# Nanobody edits against a glycine cleavage pathway regulator

Target, the regulatory protein for the glycine cleavage pathway from Gammaproteobacteria: MSKRLPPLNALRVFDAAARHLSFTRAAEELFVTQAAVSHQIKSLEDFLGLKLFRRRNRSLLLTEEGQSYFLDIKEIFSQLTEATRKLQARSAKGGADGEFTTQFCHPVAGAQALQL

Starting nanobody, numbered sequentially like the target: QVQLQESGGGLVQAGGSLRLSCAASGRRGLLNIMGWFRQAPGKEREFVATVNWLTDDTVYADFVKGRFTLSRDNAKNMVYLQMNSLKPEDTAVYYCGASEGGPDENGRTPYDYWGQGTQVTVSS

The two are predicted to dock like this:
């Protein structure tokens, strides 16, 4: 269908992998294995028909396409996090509404705390 | 490919301030980390401060302890180091370095590009 989104879990994995430029560190953040990160990135690249990462010697780098896409995904996830935070902040949860740094309304380390 | 040019060094009295600039030219948009290093005569080059170009995360060496502030201008591909409360011990050649990639297998970021350096001299 012409309106299908990319695999959403692969986007979550891509965001972490791009921020760290390390599949190992992304895996640590997401509580998965490095192999799982690699498979999700491959799946996303196959969906897109292009490469988002490349290697040079010992380092992982974004391609030009990967950098452009990361900037878009970073903004999209920022908006998703903000929308979620606004909805949760309306709830009466027995606490004060606070800044981003308060214990109230900050999503736990799950998907909603995607990124800052 | 990428060329780094430092500027803003000079002579300043202890307690004074300087602002260093590093301009990146060439293949823009592929840099990941840029930062500042310094080397005093007879000493090894040491880390001062870095910024991750994609995430805006900054890291400072302990010895700067809030005296130096790193900032950047994305439109101009510039990184700045505001140095306040300068001490004679801060006298060194300050180098801009940049990397295109993330950490290697040992967790270290290999810096691919270096500027020529700019002299900072702090008199007492």

All structures and binding effects here are computed estimates, and none has been tested by experiment.

## Step 1: G101K+G102V

Problem. The starting nanobody is the current lead, and the model cannot place it reliably on the target. What happens when two of its CDR3 glycines become lysine and valine?

Solution. Computed binding goes down, and the edits are dropped. Placement remains uncertain. Replacing glycine restricts a backbone, which may matter here, but no contacts explain the result.

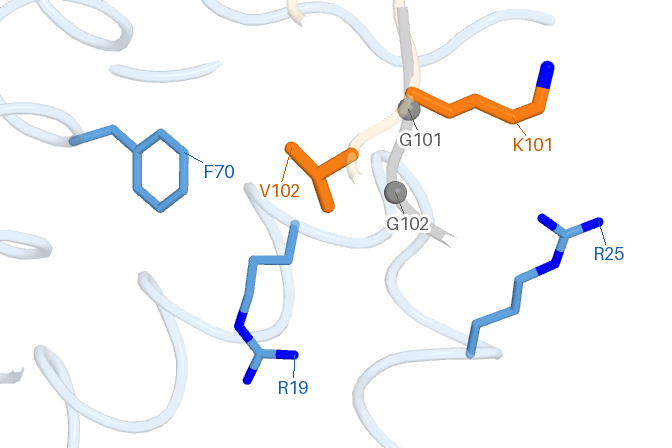
G101K+G102V near target R19, R25 and F70, with the old binder overlaid on the new pose (old side chains gray, new ones orange, target residues blue). In every panel, a dashed line is a polar contact in that particular model; the text goes by what most predictions agree on, which may be fewer bonds.

## Step 2: N52Y+R108K

Problem. Binder N52 in CDR2 and R108 in CDR3 have no established partners. Does an aromatic ring at 52, with a different positive side chain at 108, help?

Solution. The prediction is about level, so the current lead stays. Neither new residue finds a dependable position on the target.

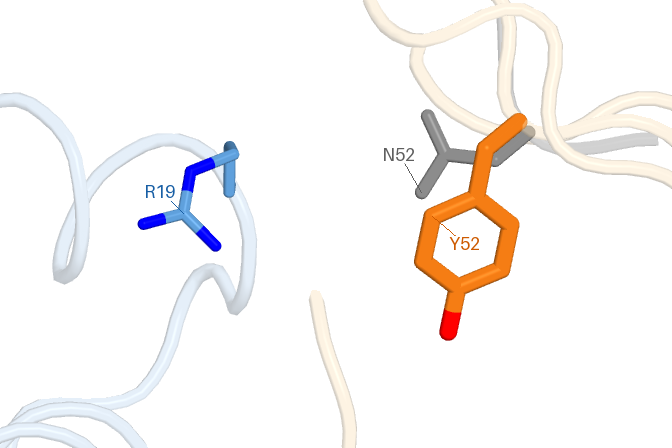
N52Y beside target R19.

## Step 3: G102S+P103T+D104E

Problem. Three consecutive CDR3 residues, all without known contacts, change together. How does the nanobody fare with two new hydroxyls and a longer acid?

Solution. It comes out behind in the prediction, still without a settled pose. Losing both glycine and proline could reshape the loop.

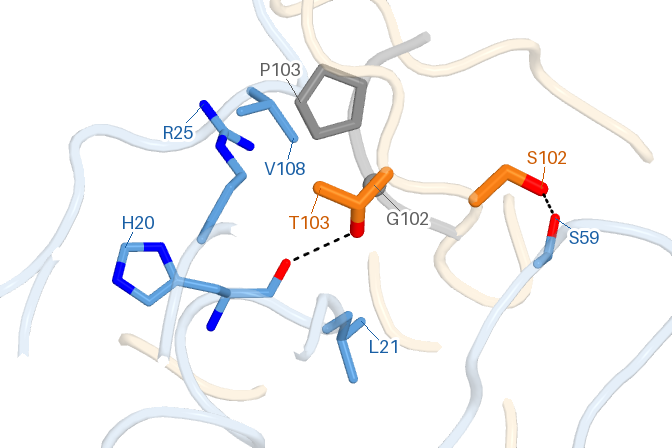
G102S and P103T, overlaid near target H20, L21, R25 and S59.

## Step 4: T55D+G102K+Y113T

Problem. CDR2 gains an acid, while CDR3 gains a lysine and loses a ring. None of the old residues has a defined contact. What follows?

Solution. By the model, this variant is less likely to bind. Its placement is too uncertain to assign a cause, and the starting sequence remains the current lead.

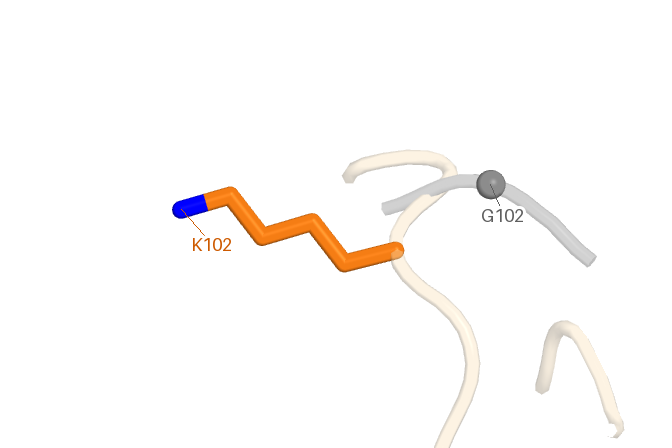
G102K in overlay, with no target residue close enough to draw.

## Step 5: G29L+I33A+G102N

Problem. In the still unplaced nanobody, CDR1 gains bulk at 29 and loses it at 33, and CDR3 takes an amide at 102. Which way does the prediction move?

Solution. Computed binding falls, and the edits are discarded. There is again no trustworthy interface to explain why.

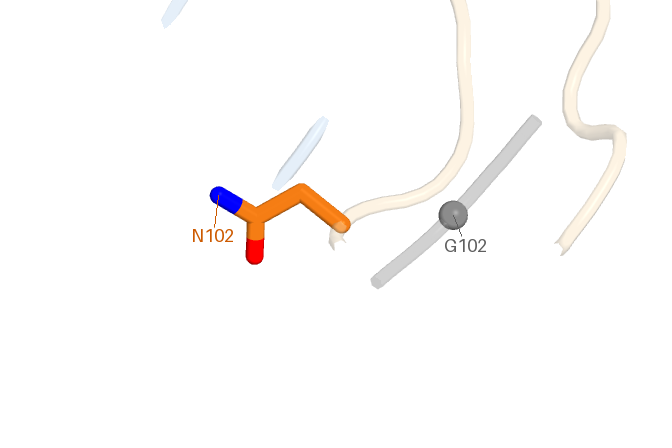
G102N in overlay, too far from the target for any of its residues to appear.

## Step 6: G29T+N52D+P103N

Problem. Each of the three CDRs receives a small polar or acidic residue at a position with no known partner. What is the effect?

Solution. The variant falls behind in the prediction and is set aside. With the pose unresolved, contacts offer no explanation.

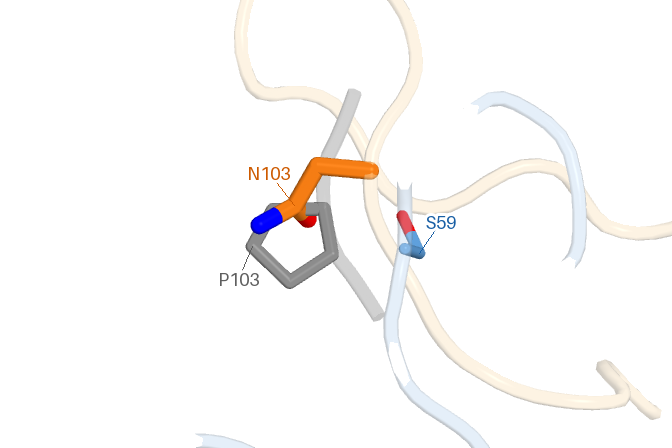
P103N, overlaid near target S59.

## Step 7: N52Y+T109I

Problem. Tyrosine returns at binder position 52, now alongside a hydrophobic isoleucine in CDR3. Neither N52 nor T109 has a reliable contact. How does this pairing do?

Solution. It is more likely to bind, by the model, and becomes the current lead. A pose emerges in which Y52 rests against target L21, a loop residue, while I109 makes no lasting contact. Covering a leucine with a ring is plausibly favorable, but N52Y brought no gain with R108K in step 2, so credit stays with the pair.

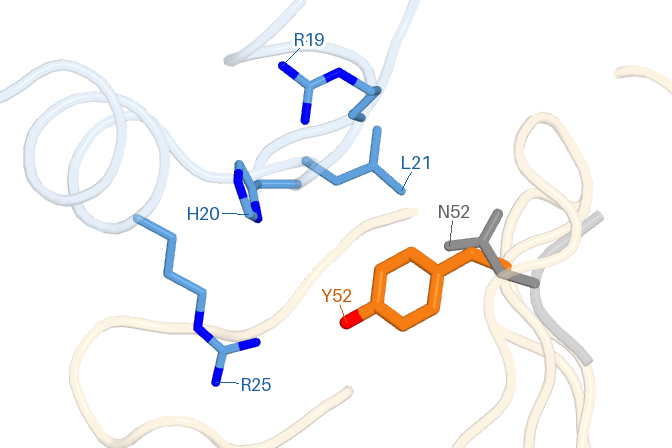
N52Y among target R19, H20, L21 and R25.

## Step 8: Y52H+P110R

Problem. Binder Y52 lies against target L21, and P110 in CDR3 against target S59. What do a smaller, more polar ring and a long positive side chain do?

Solution. Computed binding goes down, so Y52 and P110 stay. The pose moves: H52 hydrogen bonds to the backbone of target A18 and R19, and R110 only grazes target N57. These polar contacts apparently fail to replace the lost packing.

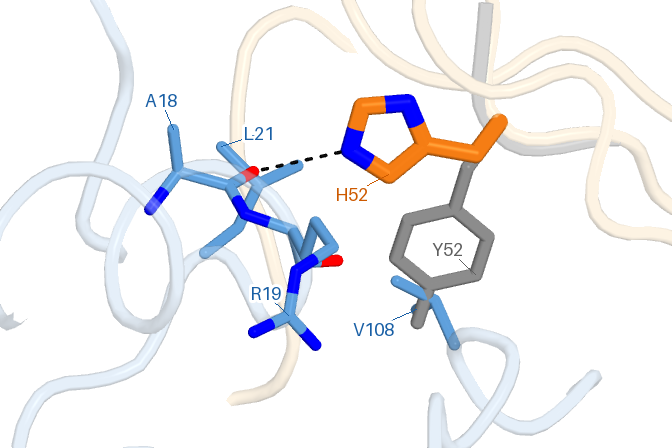
Y52H, overlaid near target A18, R19 and L21.

## Step 9: L30Y+E100D+P110S

Problem. Binder L30 in CDR1 brushes target Q67, E100 in CDR3 forms a salt bridge with target R56, and P110 meets target S59. What comes of a ring at 30, a shorter acid and a serine?

Solution. The design comes out behind in the prediction and is not kept. The model can no longer place it reliably. Removing proline may loosen CDR3, though any of the three edits could contribute.

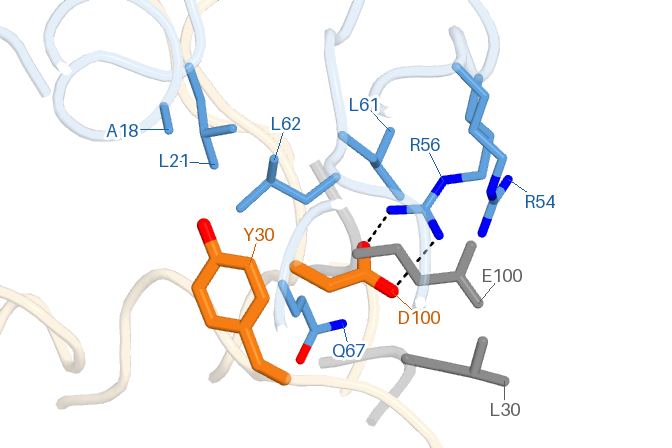
E100D and L30Y with target R54, R56, L61 and Q67.

## Step 10: N32L

Problem. Binder N32 in CDR1 sits against target L21. What happens when its amide gives way to a hydrocarbon side chain of similar size?

Solution. Computed binding goes up, and N32L joins the current lead. In a shifted pose, L32 touches target L21, L62 on a strand and Q67 on a helix. Binder Y52 gains a hydrogen bond to the target A18 backbone and contact with R19, which binder T55 leaves. Leucine probably suits this spot because it can shelter between two target leucines without burying a polar group.

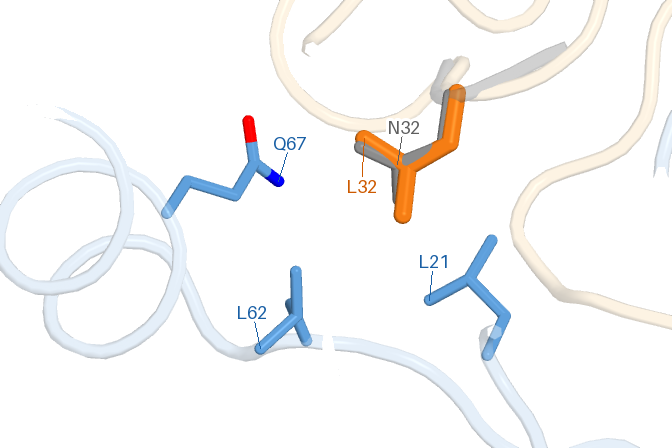
N32L, overlaid against target L21, L62 and Q67.

## Step 11: L30G+L31I+D56G

Problem. Binder L30 now skims target R54, while L31 beside it and D56 in CDR2 have no persistent partners. What do two glycines and an isoleucine change?

Solution. This variant comes out ahead in the prediction and becomes the current lead. The pose shifts again, yet none of the new residues holds a contact, so the gain is unexplained at the interface. Added flexibility might let neighboring residues settle, but the three effects cannot be separated.

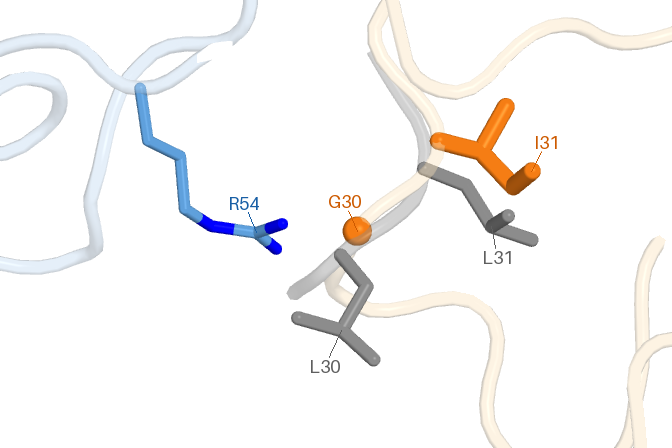
L30G and L31I near target R54.

## Step 12: L32Y+T55V+G101A

Problem. Binder L32 nestles against target L21, L62 and Q67, T55 leans on target F70, and G101 lightly touches the target strand from S59 to L61. What do a larger ring, a less polar side chain and an added methyl bring?

Solution. The nanobody is far less likely to bind, by the model, and all three edits are dropped. Y32 keeps its neighbors and hydrogen bonds to target Q67, V55 adds target R19, and A101 meets target L61. Elsewhere, binder Y52 loses L21, L54 loses L71 and E100 loses L61. The extra bulk may wedge the surrounding interface apart.

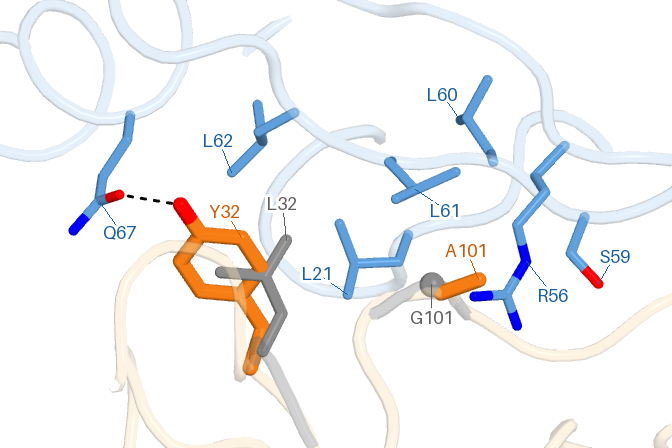
L32Y and G101A with target L21, S59 to L62 and Q67.

## Step 13: E100D

Problem. Binder E100 pairs with target R56 and lies along L61, both on strands. Does shortening the acid by one carbon matter?

Solution. Computed binding is essentially unchanged, and E100 stays. D100 preserves the salt bridge and the L61 contact, and also presses against R56. Either acid seems able to reach, so this edit is unlikely to explain step 9 by itself.

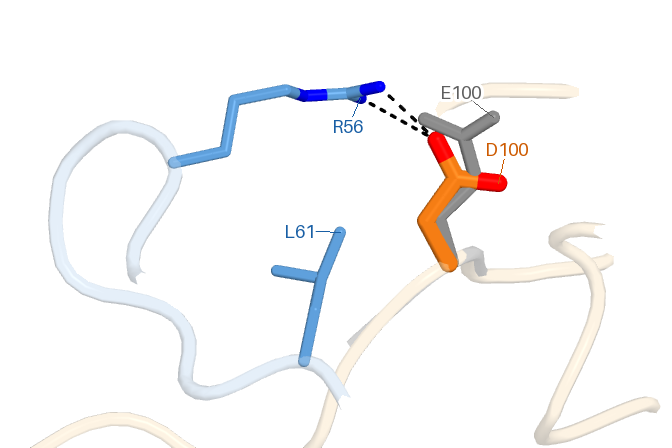
E100D beside target R56 and L61.

## Step 14: Y52S

Problem. In the current lead, binder Y52 covers target H20 and L21. How does serine, with a hydroxyl but no ring, compare?

Solution. Serine comes out behind in the prediction, so tyrosine is retained. S52 has no stable partner, and the pose shifts. This lone edit suggests that the broad tyrosine side chain helps seat the nanobody.

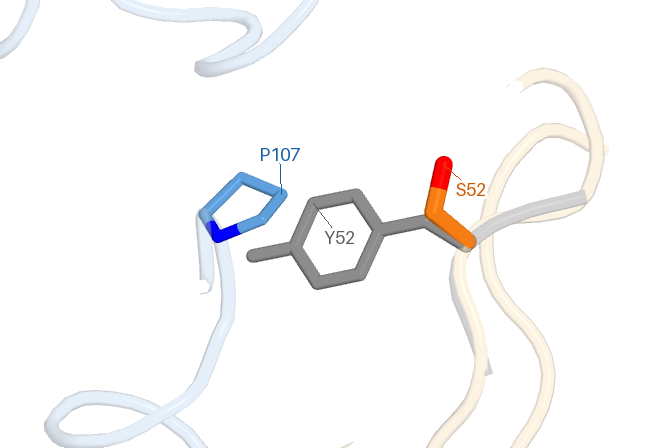
Y52S, overlaid near target P107.

## Step 15: L32N+Y52N+I109T

Problem. Binder L32 and Y52 share target L21, while I109 has no regular contact. What happens when all three return to their starting identities?

Solution. Computed binding drops sharply, and the current lead stands. No dependable pose survives. Stripping both hydrophobic partners from L21 is a likely cause, although I109T may play a part.

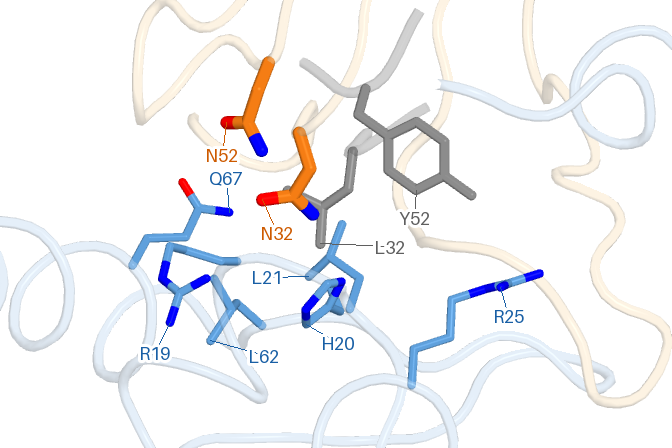
L32N and Y52N around target H20, L21, L62 and Q67.

## Step 16: L32N+Y52R

Problem. Binder L32 spans target L21, L62 and Q67, and Y52 adjoins H20 and L21. How do an amide at 32 and a long, charged arginine at 52 fare?

Solution. The pair comes out far behind in the prediction and is discarded. N32 reaches only L21, and binder I33 loses that same leucine. R52 touches L21 and, like histidine earlier, hydrogen bonds to the backbone of target A18 and R19. Those bonds appear to be a poor exchange for hydrophobic coverage.

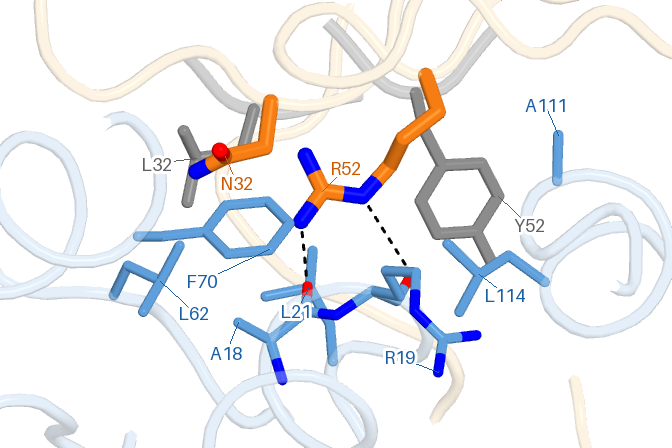
Y52R and L32N near target A18, R19, L21 and L62.

## Step 17: G102E

Problem. The backbone of binder G102 hydrogen bonds to target S59 and to the backbone of L60. With target arginines nearby, what does a glutamate here do?

Solution. The model makes binding far less likely, and G102 is kept. The nanobody loses its defined placement. Close backbone pairing may leave no room for a side chain, or may need angles that glycine adopts most easily. The earlier valine, serine, lysine and asparagine variants fit this reading, though each carried other edits.

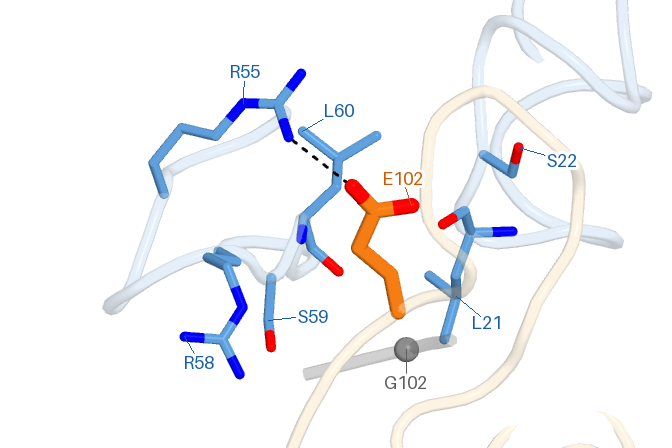
G102E near target L21, R58, S59 and L60.

## Step 18: G29T+P103Q

Problem. Binder G29 just reaches target Q67, and P103 rests on target R25 in a helix. What results from putting polar side chains at both?

Solution. Computed binding goes down, leaving the current lead in place. Q103 hydrogen bonds to R25, while T29 has no consistent contact. The new bond may not repay the loss of proline's rigidity, or G29T may disturb CDR1.

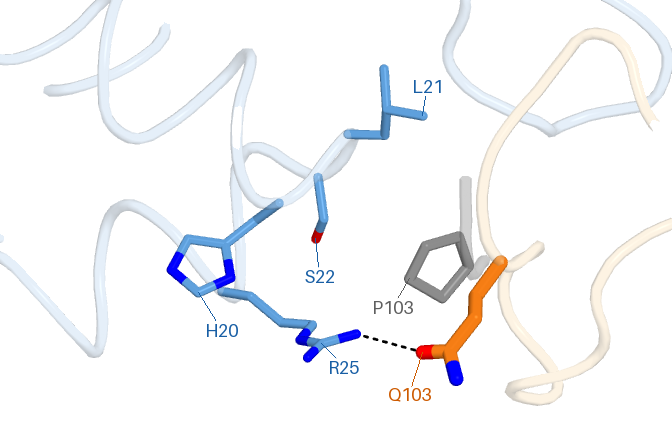
P103Q beside target H20, L21, S22 and R25.

## Step 19: G29Q+E100D+P103H

Problem. Binder G29 borders target Q67, E100 engages R56 and L61, and P103 meets R25. How do glutamine, aspartate and histidine perform together?

Solution. They come out far behind in the prediction and are dropped. Q29 grazes target E64 and Q67, and D100 keeps the salt bridge without touching L61. H103 lies against target S22 and R25, hydrogen bonds to R25 and pairs with the L21 backbone. However, binder L32 loses L62, G102 loses its bond to S59, and P110 also leaves S59. Since E100D alone is neutral, the edits at 29 or 103 are the likelier cause, perhaps by pulling CDR3 from the strand.

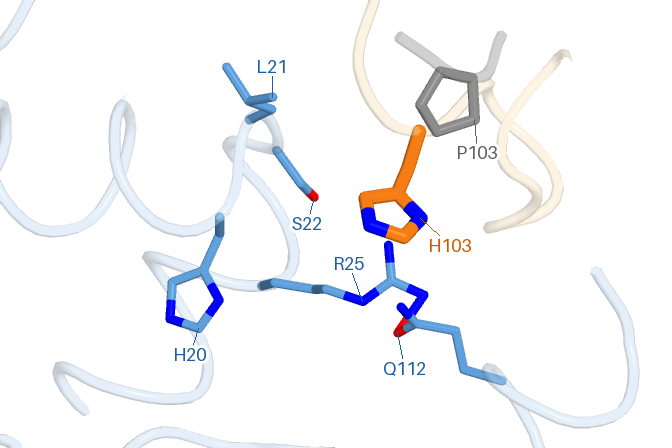
P103H near target H20, L21, S22 and R25.

## The final design and what the target wants

The best design overall is the lead from step 11, carrying L30G+L31I+N32L+N52Y+D56G+T109I. It comes out far ahead of the start in the prediction, with moderate confidence in the modeled interface.

Final nanobody: QVQLQESGGGLVQAGGSLRLSCAASGRRGGILIMGWFRQAPGKEREFVATVYWLTGDTVYADFVKGRFTLSRDNAKNMVYLQMNSLKPEDTAVYYCGASEGGPDENGRIPYDYWGQGTQVTVSS

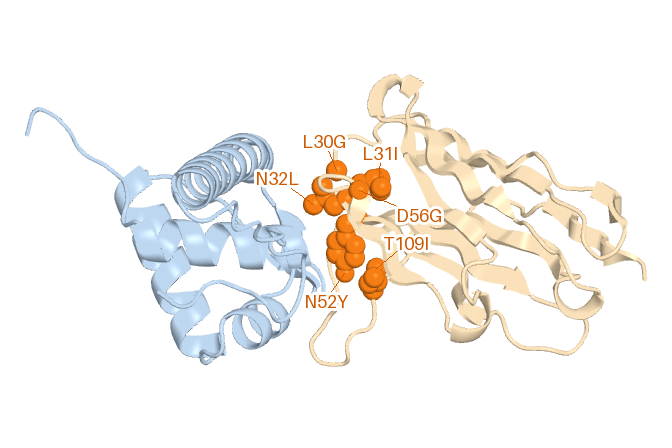
The whole final complex, with the target pale blue, the binder pale orange and side chains that differ from the start as orange spheres.

The predictions favor hydrophobic coverage around target L21. Binder position 32 does best with leucine, which also reaches target L62 and Q67, and position 52 with tyrosine, which also covers H20. Binder I33 adds to this cluster. Beside it, binder L54 lies on target Q67, F70 and L71, and T55 on F70, though neither position is tested alone.

Along the target's strands, the predictions favor glycine at binder 102 for backbone bonds to S59 and L60. Either acid serves at 100, opposite target R56. Prolines at 103 and 110, against target R25 and S59, appear worth keeping, although they are only replaced alongside other edits.

The predictions disfavor a side chain at 102, small or charged residues at 52, and combinations that make 32 polar or bulkier. Above all, they argue against trading existing packing for extra hydrogen bonds, since several variants gain such bonds and still fall behind.